Mutating an antibody Fv against a Comamonas DUF2917 protein

The starting design is an antibody Fv that uses loops from both chains to sit against the strands and adjoining loops of its target, a DUF2917 domain-containing protein from Comamonas. Every structure and outcome here is a prediction, with no experimental measurement behind it.

Target sequence, possibly one domain of the protein: MPLQAAGTVQALRIPKGRMAVLECQQGLLWLTQQDLLNDRFAEAGQRLHCPGPARLYLGAQGQAPALVRWVLLPPGSSTPA

Starting design: VH: EVQLVESGGGLIQPGGSLRLSCAASGLTDSNSYTSWVRQAPGKGLEWVSVIISRRRILYADSVKGRFTISRDNSKNTLYLQMNSLRAEDTAVYYCARSTLKSQSWGQGTLVTVSS VL: DIQMTQSPSSLSASVGDRVTITCQASQDISDFLNWYQQKPGKAPKLLIYDATSLATGVPSRFSGSGSGTDFTFTISSLQPEDIATYYCQQINKNPFTFGQGTRLEIK

A model of the two together, with the target as the first chain:
Amino acid sequence: MPLQAAGTVQALRIPKGRMAVLECQQGLLWLTQQDLLNDRFAEAGQRLHCPGPARLYLGAQGQAPALVRWVLLPPGSSTPA
Amino acid sequence: EVQLVESGGGLIQPGGSLRLSCAASGLTDSNSYTSWVRQAPGKGLEWVSVIISRRRILYADSVKGRFTISRDNSKNTLYLQMNSLRAEDTAVYYCARSTLKSQSWGQGTLVTVSS
Amino acid sequence: DIQMTQSPSSLSASVGDRVTITCQASQDISDFLNWYQQKPGKAPKLLIYDATSLATGVPSRFSGSGSGTDFTFTISSLQPEDIATYYCQQINKNPFTFGQGTRLEIK
């Protein structure tokens, strides 16, 4: 999923009961979730985990484009504390 | 429930400036998914701009460089500064605030750009 | 920019009829599409979000379907208060464009 620089924003939905893993492959990823306050960022090689249900907005931070890949983890996945 | 009231519309000459306000009442959260949408008389809806989160502001190409969103958190108010106005900017301007399942819309404020 | 084309531009139907309005996107927008109702002199009202989900407080006679580029909005049994203009809007990628609108009238 390429994200263009200079204010491009792309929507993404995560279903209830699923977890998304987003990996920034190039550039700097900006991510925000509707109804939540905090923005999140990932540099190339970093990953973000987003549990559903969620509506996300993704963009490239700064002037360079970003390249992001993402997958939904199988239902019922969990991570011990 | 959030209620929105737009104000600041009026008659202005081409090249002039106006500042629209979108005042929110009720519970306001840190989510700032608030849009400006306009509708020229007798025409359809046109997306103008949005503020997503505290950091991402997007504009339609037709207004980019002329319109600027700002906000005053102490008043729960979003502003649209409109400069270098043109006849084609004549419209009713609505603000709309979105949650995941619902939206609140103001009543609209009319901007007329005419000699 | 993603262009949104609605069909038809206008229609007339009788109370109780099933009404269908379509919206076509110029590129894949997944299911990031909203449907709005606007009555004369009023602000738009969100009816359907994300192609198929009913917004809070909206009657169940309204529904949406589709994904990708082809979307359908349906009123299962038209009521007199449904006289309005209906718009689709894609919310997949900026600019978040609207369709041109469909005016619905009662015969």
């Amino acid at each position: 999923m390429p994200l263009q620089a200079a204010g491009t924003v792309q929507a993404l939905r995560i279903p209830k009961g699923r977890m998304a893993v987003l990996e920034c492959q190039q550039g700097l990823l900006w991510l925000t979730q509707q109804d939540l306050l905090n923005d999140r960022f990932a540099e190339a090689g970093q990953r973000l985990h987003c549990p559903g249900p969620a509506r996300l907005y993704l963009g490239a931070q700064g002037q360079a484009p970003a390249l992001v890949r993402w997958v939904l983890l199988p239902p019922g996945s969990s991570t011990p504390a | 429930e959030v209620q929105l009231v737009e104000s600041g519309g009026g008659l202005i000459q081409p090249g002039g400036s106006l500042r629209l306000s979108c005042a929110a009442s009720g519970l306001t959260d840190s989510n700032s998914y608030t849009s400006w949408v306009r509708q020229a008389p007798g025409k359809g809806l046109e997306w103008v701009s949005v503020i997503i989160s505290r950091r991402r502001i997007l504009y339609a190409d037709s207004v980019k460089g002329r319109f600027t969103i700002s906000r005053d958190n102490s008043k729960n108010t979003l502003y649209l500064q409109m400069n270098s106005l043109r006849a084609e900017d004549t419209a009713v301007y609505y603000c709309a605030r979105s949650t995941l399942k619902s939206q609140s819309w103001g009543q609209g404020t009319l901007v007329t750009v005419s000699s | 920019d993603i262009q949104m084309t609605q069909s038809p531009s206008s229609l007339s139907a009788s109370v109780g009829d099933r009404v269908t309005i379509t919206c076509q996107a110029s590129q894949d927008i997944s299911d990031f599409l909203n449907w709005y109702q606007q009555k004369p002199g009023k602000a738009p009202k969100l009816l359907i979000y994300d192609a198929t989900s009913l917004a809070t407080g909206v009657p169940s006679r309204f529904s949406g379907s589709g994904s990708g580029t082809d979307f359908t909005f349906t009123i299962s049994s038209l009521q007199p208060e449904d006289i309005a203009t209906y718009y689709c809007q894609q919310i997949n990628k900026n600019p978040f464009t609207f369709g041109q609108g469909t005016r619905l009238e009662i015969k």

Residues are numbered sequentially along each chain, not by an antibody scheme. Heavy Tyr33 and Ile52 rest against target Tyr57, while other CDR-H2 residues reach target Val9, Trp30, Thr32 and Asp39. The CDR-H3 backbone hydrogen-bonds to target Gln34. Light Asp31, Phe32 and Asp50 gather around target Arg13 and Arg55, and CDR-L3 follows the target from Gly7 to Ala11. Each variant is compared with the reference, the best design so far, which is initially this one.

1. Does light Asn94→Asp improve predicted binding, or is it a liability? Neither; it is about neutral. In CDR-L3, Asn94 hydrogen-bonds to the backbone of target Gly7 and Val9. Asp keeps only the Val9 bond and leans on target Thr8, which light Lys93 stops touching. These exchanges appear to cancel.

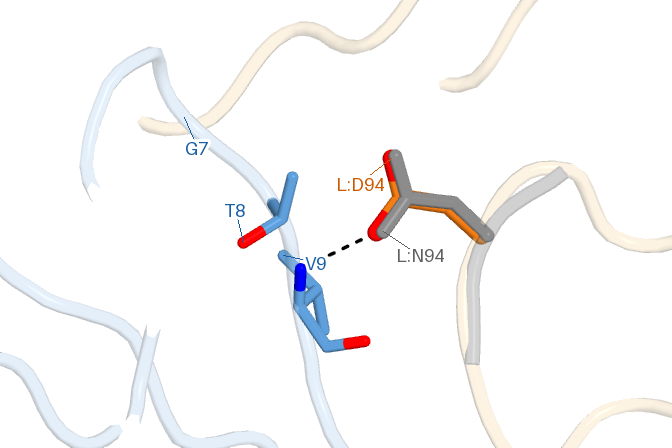
Light Asn94→Asp beside target Gly7, Thr8 and Val9, with the old side chain gray, the new one orange and target residues blue. Each close-up shows one of several predicted models, with close polar atoms joined by dashes; the discussion ignores those that don't recur across predictions.

2. What is the call on heavy Arg56→Phe: keep, cut or indifferent? Indifferent; predicted binding is flat. This CDR-H2 arginine lies against target Trp30 and hydrogen-bonds to target Gln61 and the Ala60 backbone. Phe gives up those bonds to cover target Val9, Trp30, Thr32 and Tyr57 through Gly59. Heavy Asn31 gains hydrogen bonds and heavy Ser53 switches partners, yet the broader contact brings no net benefit.

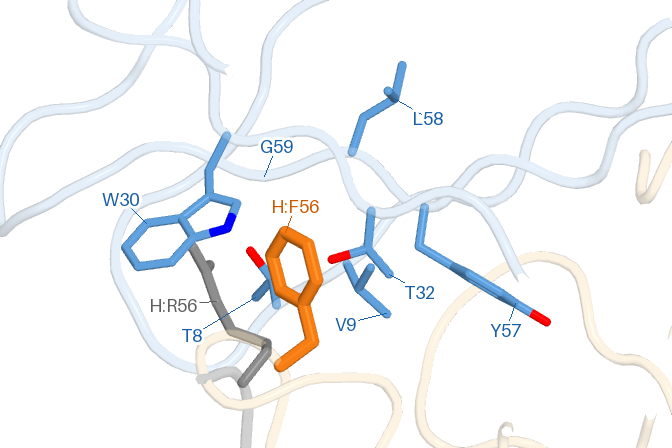
Heavy Arg56→Phe with target Val9, Trp30, Thr32 and Tyr57.

3. Is heavy Ser98→Phe positive, negative or null for predicted affinity? Null, most likely. This CDR-H3 position hydrogen-bonds to target Gln34 through its backbone, which Phe does equally. The ring finds no new partner, suggesting that the side chain matters little here.

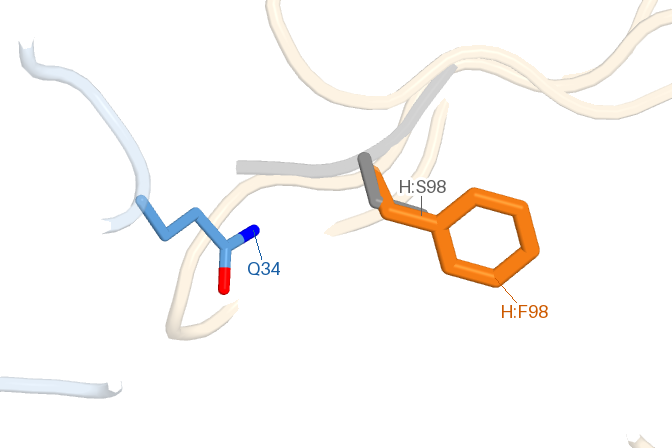
Heavy Ser98→Phe beside target Gln34.

4. What would you expect heavy Arg56→Met to do to binding strength, if anything? Probably strengthen it, and this variant becomes the reference. Met trades the arginine's hydrogen bonds for contact with target Val9, Trp30, Thr32 and Tyr57, while heavy Asn31 settles against target Leu36 and Leu37. Phe covers the same patch without a gain, so being nonpolar is not enough. The flexible methionine may fit more comfortably than a rigid ring.

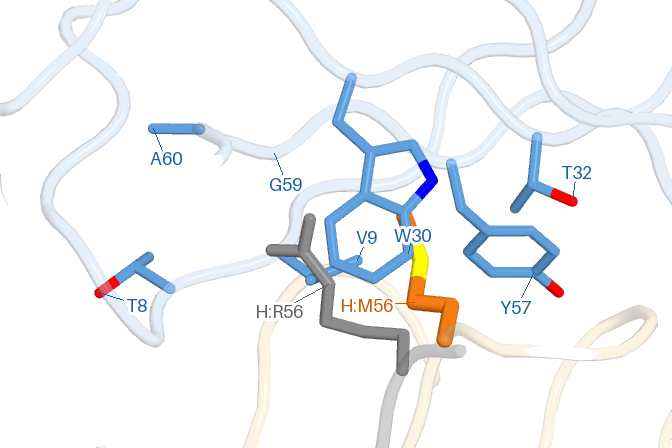
Heavy Arg56→Met with target Val9, Trp30, Thr32 and Tyr57.

5. Is heavy Asn31→Thr predicted to help binding or to hinder it? Neither; it is neutral. Both residues lay CDR-H1 against the target loop of Asp35, Leu36 and Leu37. Thr replaces a hydrogen bond to the target Leu36 backbone with a backbone-to-backbone bond to target Asp35, apparently an even trade.

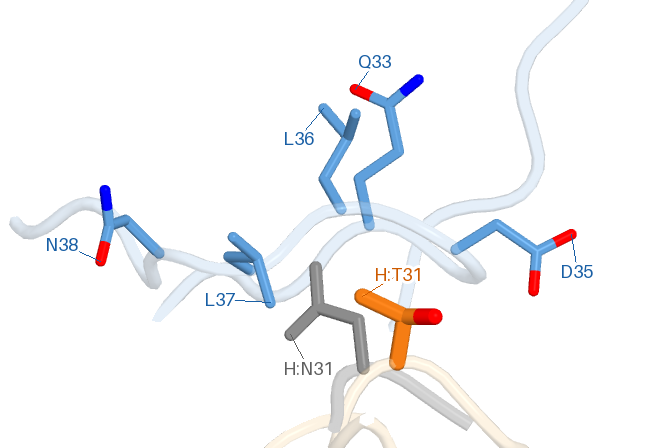
Heavy Asn31→Thr beside target Asp35, Leu36 and Leu37.

6. Keep, cut or indifferent on heavy Asn31→Asp? Indifferent; modelled binding holds level, and Asn stays. Asp loses the hold on the target loop and only grazes target Asp35, perhaps because like charges repel. Heavy Thr99 also loses its backbone bond to target Gln34. The contacts do not explain why these losses cost so little.

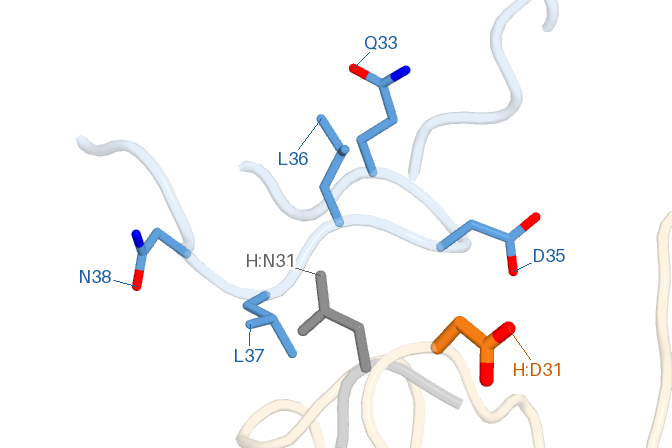
Heavy Asn31→Asp beside target Asp35, Leu36 and Leu37.

7. How would you rate heavy Ile52→Leu for predicted affinity: positive, negative or null? Strongly positive, and it is carried forward. In the reference, this CDR-H2 isoleucine touches target Thr32 and Tyr57; Leu touches Val9 and Tyr57 instead. Heavy Tyr33 gains hydrogen bonds to the backbone of target Gln34 and Arg55, and the heavy Asn31 backbone bonds to that of target Asp35. Moving the side chain's branch one carbon outward plausibly lets neighboring CDR-H1 seat better.

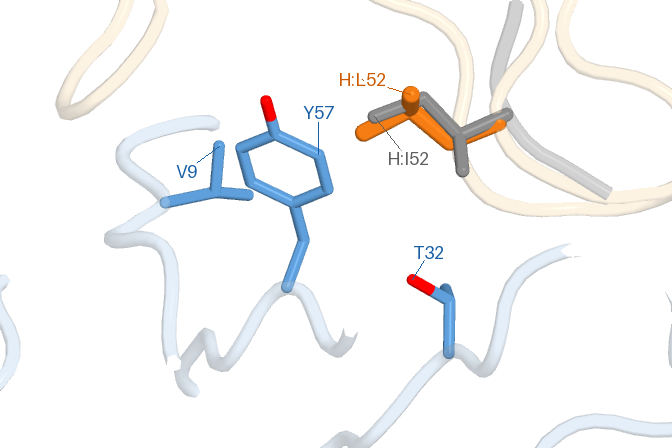
Heavy Ile52→Leu with target Val9, Thr32 and Tyr57.

8. What, if anything, should light Phe96→Tyr do to the strength of binding? It is predicted to weaken it, so Phe stays. The CDR-L3 phenylalanine rests against target Tyr57, whereas Tyr only brushes that residue and target Val9. Light Asn92 gains a hydrogen bond, but heavy Tyr33 loses its bond to target Arg55, and heavy Ser53 and Leu58 lose contacts. The added hydroxyl seems hard to accommodate.

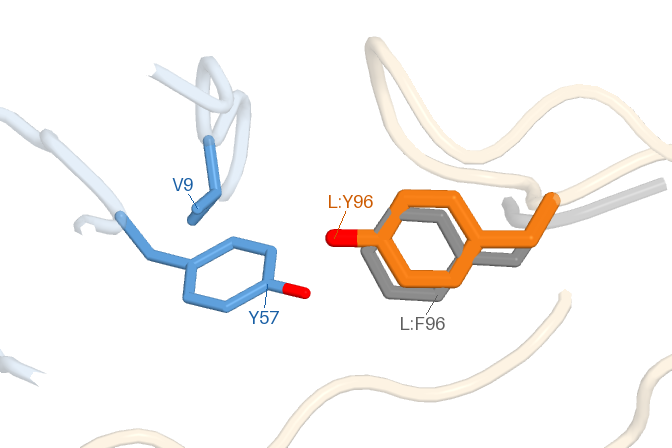
Light Phe96→Tyr near target Val9 and Tyr57.

9. Does light Phe96→Val improve modelled binding, or is it a liability? It is a severe liability and is dropped. Val makes no lasting contact with the target. Light Ile91 loses its backbone bond to target Tyr57, and heavy Tyr33 its bond to target Arg55, despite new bonds from light Asn92 and Asn94. Together with the Tyr result, this suggests a space closely suited to a plain phenyl ring.

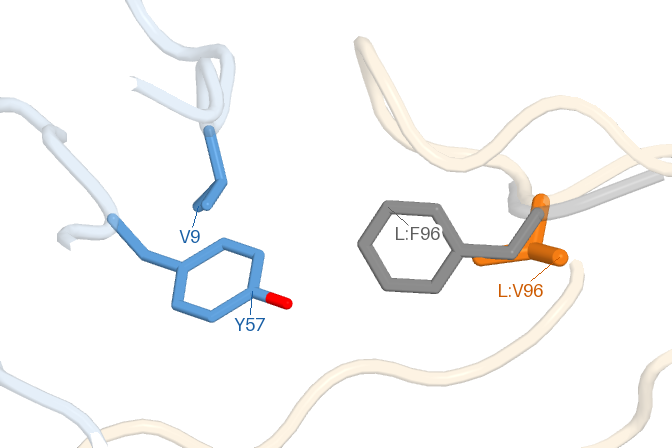
Light Phe96→Val near target Val9 and Tyr57.

10. What is your call on heavy Arg55→Leu: keep, cut or indifferent? Indifferent; predicted binding hardly moves. This CDR-H2 arginine forms a salt bridge with target Asp39 in the starting design, but in the reference it simply lies against target Trp30. Leu does the same, so the charge appears dispensable.

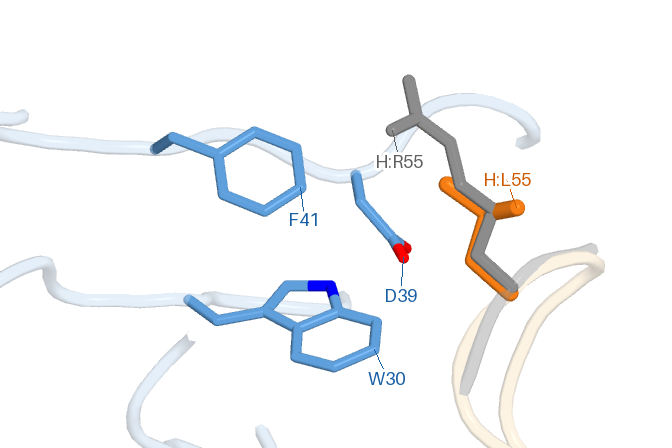
Heavy Arg55→Leu with target Trp30, Asp39 and Phe41.

11. Positive, negative or null for computed affinity: light Asn92→Gly? Null, most likely. The backbone of this CDR-L3 residue hydrogen-bonds to the backbone of target Ala11, and Gly preserves that bond without a side chain. Heavy Asn31 loses its backbone bond to target Asp35 at no evident cost.

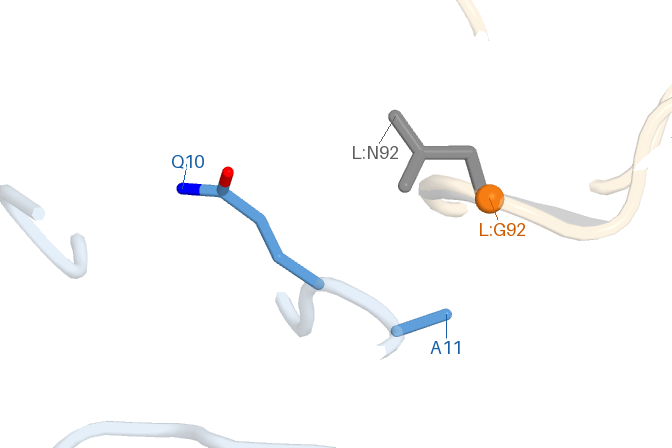
Light Asn92→Gly beside target Gln10 and Ala11.

12. What would you expect light Ile91→Pro to do to binding? Probably nothing. Both residues hydrogen-bond to target Tyr57 through the CDR-L3 backbone. Proline has no amide hydrogen to donate but retains its carbonyl, which is presumably all this bond needs.

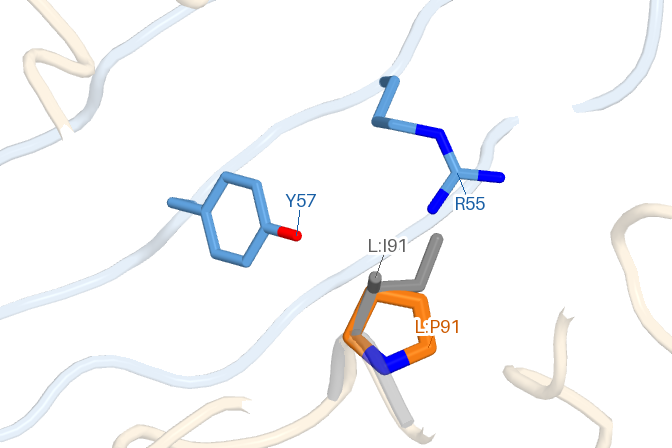
Light Ile91→Pro near target Arg55 and Tyr57.

13. Does light Phe32→Asp improve predicted binding, or is it a liability? It improves binding and gives a new reference. The CDR-L1 phenylalanine spreads over target Ala11, Leu12, Arg13 and Arg55. Asp exchanges all that for a salt bridge to target Arg55, which light Ile91 now also touches and hydrogen-bonds through its backbone. A small polar partner seems to suit this arginine better than a bulky ring does.

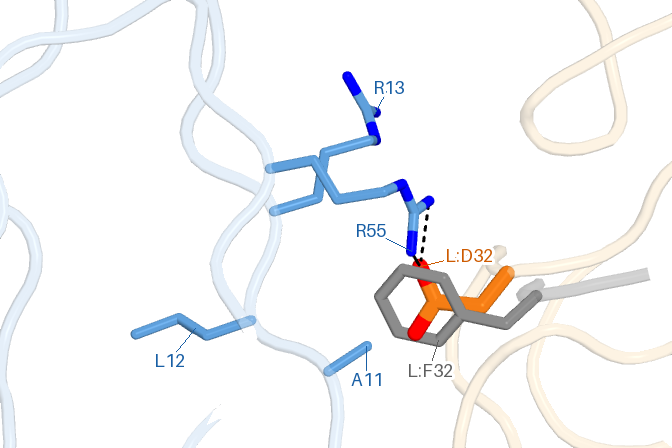
Light Phe32→Asp with target Ala11, Leu12, Arg13 and Arg55.

14. Keep, cut or indifferent on light Asp32→Gln? Cut; predicted binding worsens. Gln leans on target Ala11 instead of pairing with target Arg55, and light Ile91 loses both its contacts with that arginine. The mutation removes charge and adds length, so this variant alone cannot show which matters.

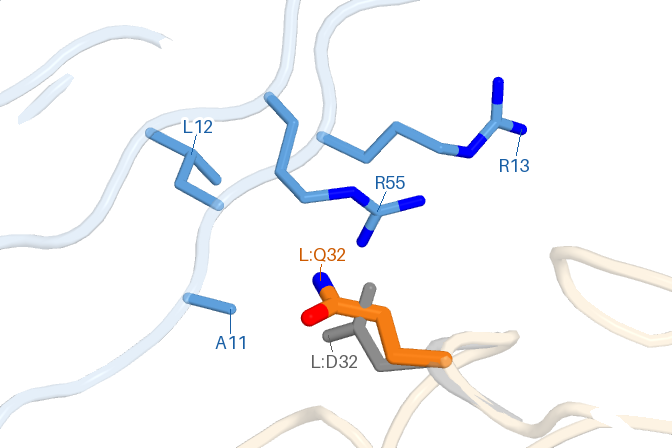
Light Asp32→Gln with target Ala11, Arg13 and Arg55.

15. How does light Asp32→Asn rate for predicted affinity: positive, negative or null? Null, most likely, so Asp stays. Asn replaces the salt bridge with a hydrogen bond to the same target Arg55, though heavy Leu100 slips off that residue. Since Asn is neutral like Gln but short like Asp, the right reach to the arginine appears to matter more than the charge.

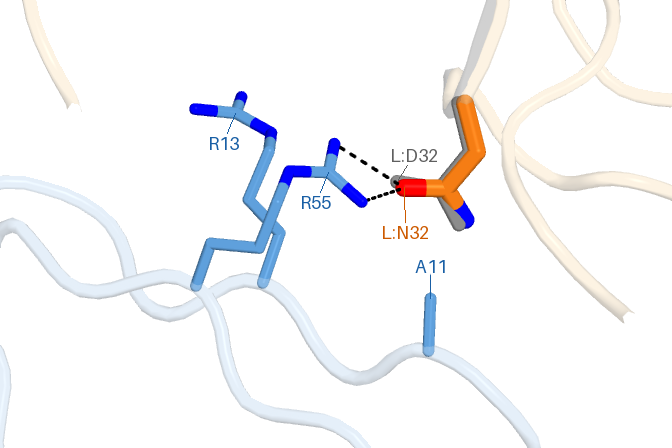
Light Asp32→Asn with target Ala11, Arg13 and Arg55.

16. What effect, if any, would you expect heavy Asp29→Asn to have on binding? Probably none. Asp29 in CDR-H1 has no persistent contact with the target, and Asn only skims target Asp35. The position seems too peripheral for its charge to count.

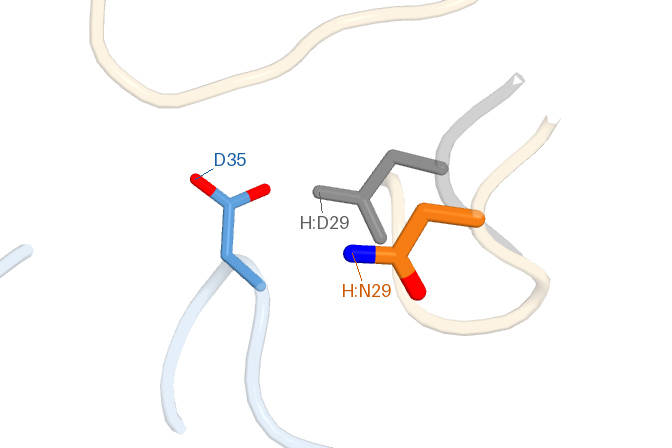
Heavy Asp29→Asn near target Asp35.

17. Is heavy Ser32→Lys predicted to be an improvement or a liability? Neither; it is neutral. This CDR-H1 serine hardly reaches target Asp35, while Lys forms a salt bridge with it. However, heavy Leu100 loses its backbone bond to the same aspartate, so one interaction may simply replace another.

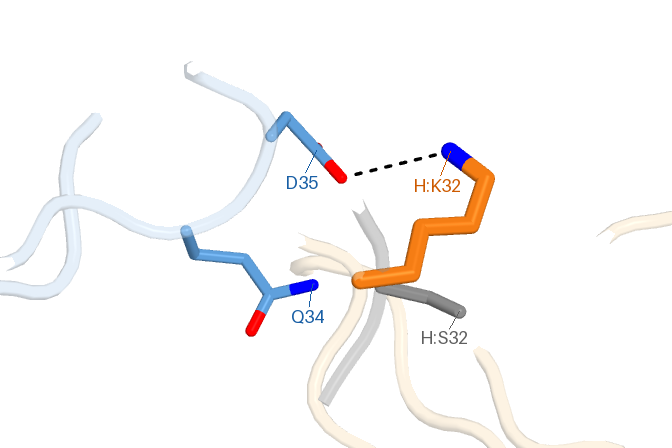
Heavy Ser32→Lys beside target Gln34 and Asp35.

18. What is the call on light Asn92→Met: keep, cut or indifferent? Indifferent; predicted binding is flat. Met keeps the backbone bond to target Ala11 and adds contact with target Gln10, while heavy Asn31 gains a bond to the target Leu36 backbone. With Gly, Asn and Met all comparable, this position seems to work mainly through its backbone.

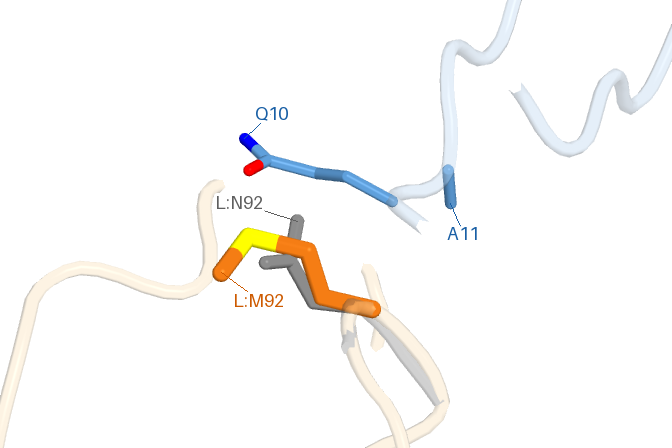
Light Asn92→Met beside target Gln10 and Ala11.

The best design overall carries heavy Arg56→Met, heavy Ile52→Leu and light Phe32→Asp. Its interface is modelled with confidence, and it is predicted to bind far better than the starting design.

Final design: VH: EVQLVESGGGLIQPGGSLRLSCAASGLTDSNSYTSWVRQAPGKGLEWVSVILSRRMILYADSVKGRFTISRDNSKNTLYLQMNSLRAEDTAVYYCARSTLKSQSWGQGTLVTVSS VL: DIQMTQSPSSLSASVGDRVTITCQASQDISDDLNWYQQKPGKAPKLLIYDATSLATGVPSRFSGSGSGTDFTFTISSLQPEDIATYYCQQINKNPFTFGQGTRLEIK

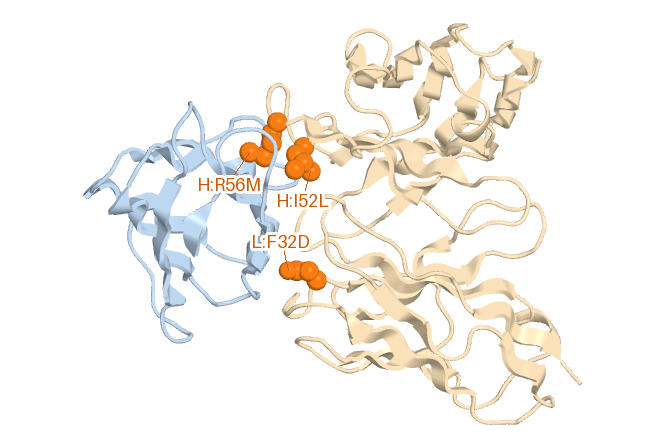
The whole final complex, with the target pale blue, the binder pale orange and side chains that differ from the start as orange spheres.

Against this target, the predictions favor well-fitted nonpolar side chains around target Val9, Trp30, Thr32 and Tyr57: Leu at heavy 52, flexible Met at heavy 56 and Phe at light 96. Beside target Arg55, they favor a short polar residue at light 32, either Asp or Asn. The best model also retains salt bridges from light Asp31 and Asp50 to the target's arginines, and hydrogen bonds from heavy Tyr33 to the target backbone, though no variant mutates these residues.

Heavy 98 and light 91 and 92 bond through their backbones and accept the side chains tried, while the mutations at heavy 29, 31, 32 and 55 and light 94 make little difference. The predictions argue against shrinking light Phe96 or adding a hydroxyl to it, and against Gln or Phe at light 32. They also caution against expecting a gain from broader contact or an extra salt bridge alone.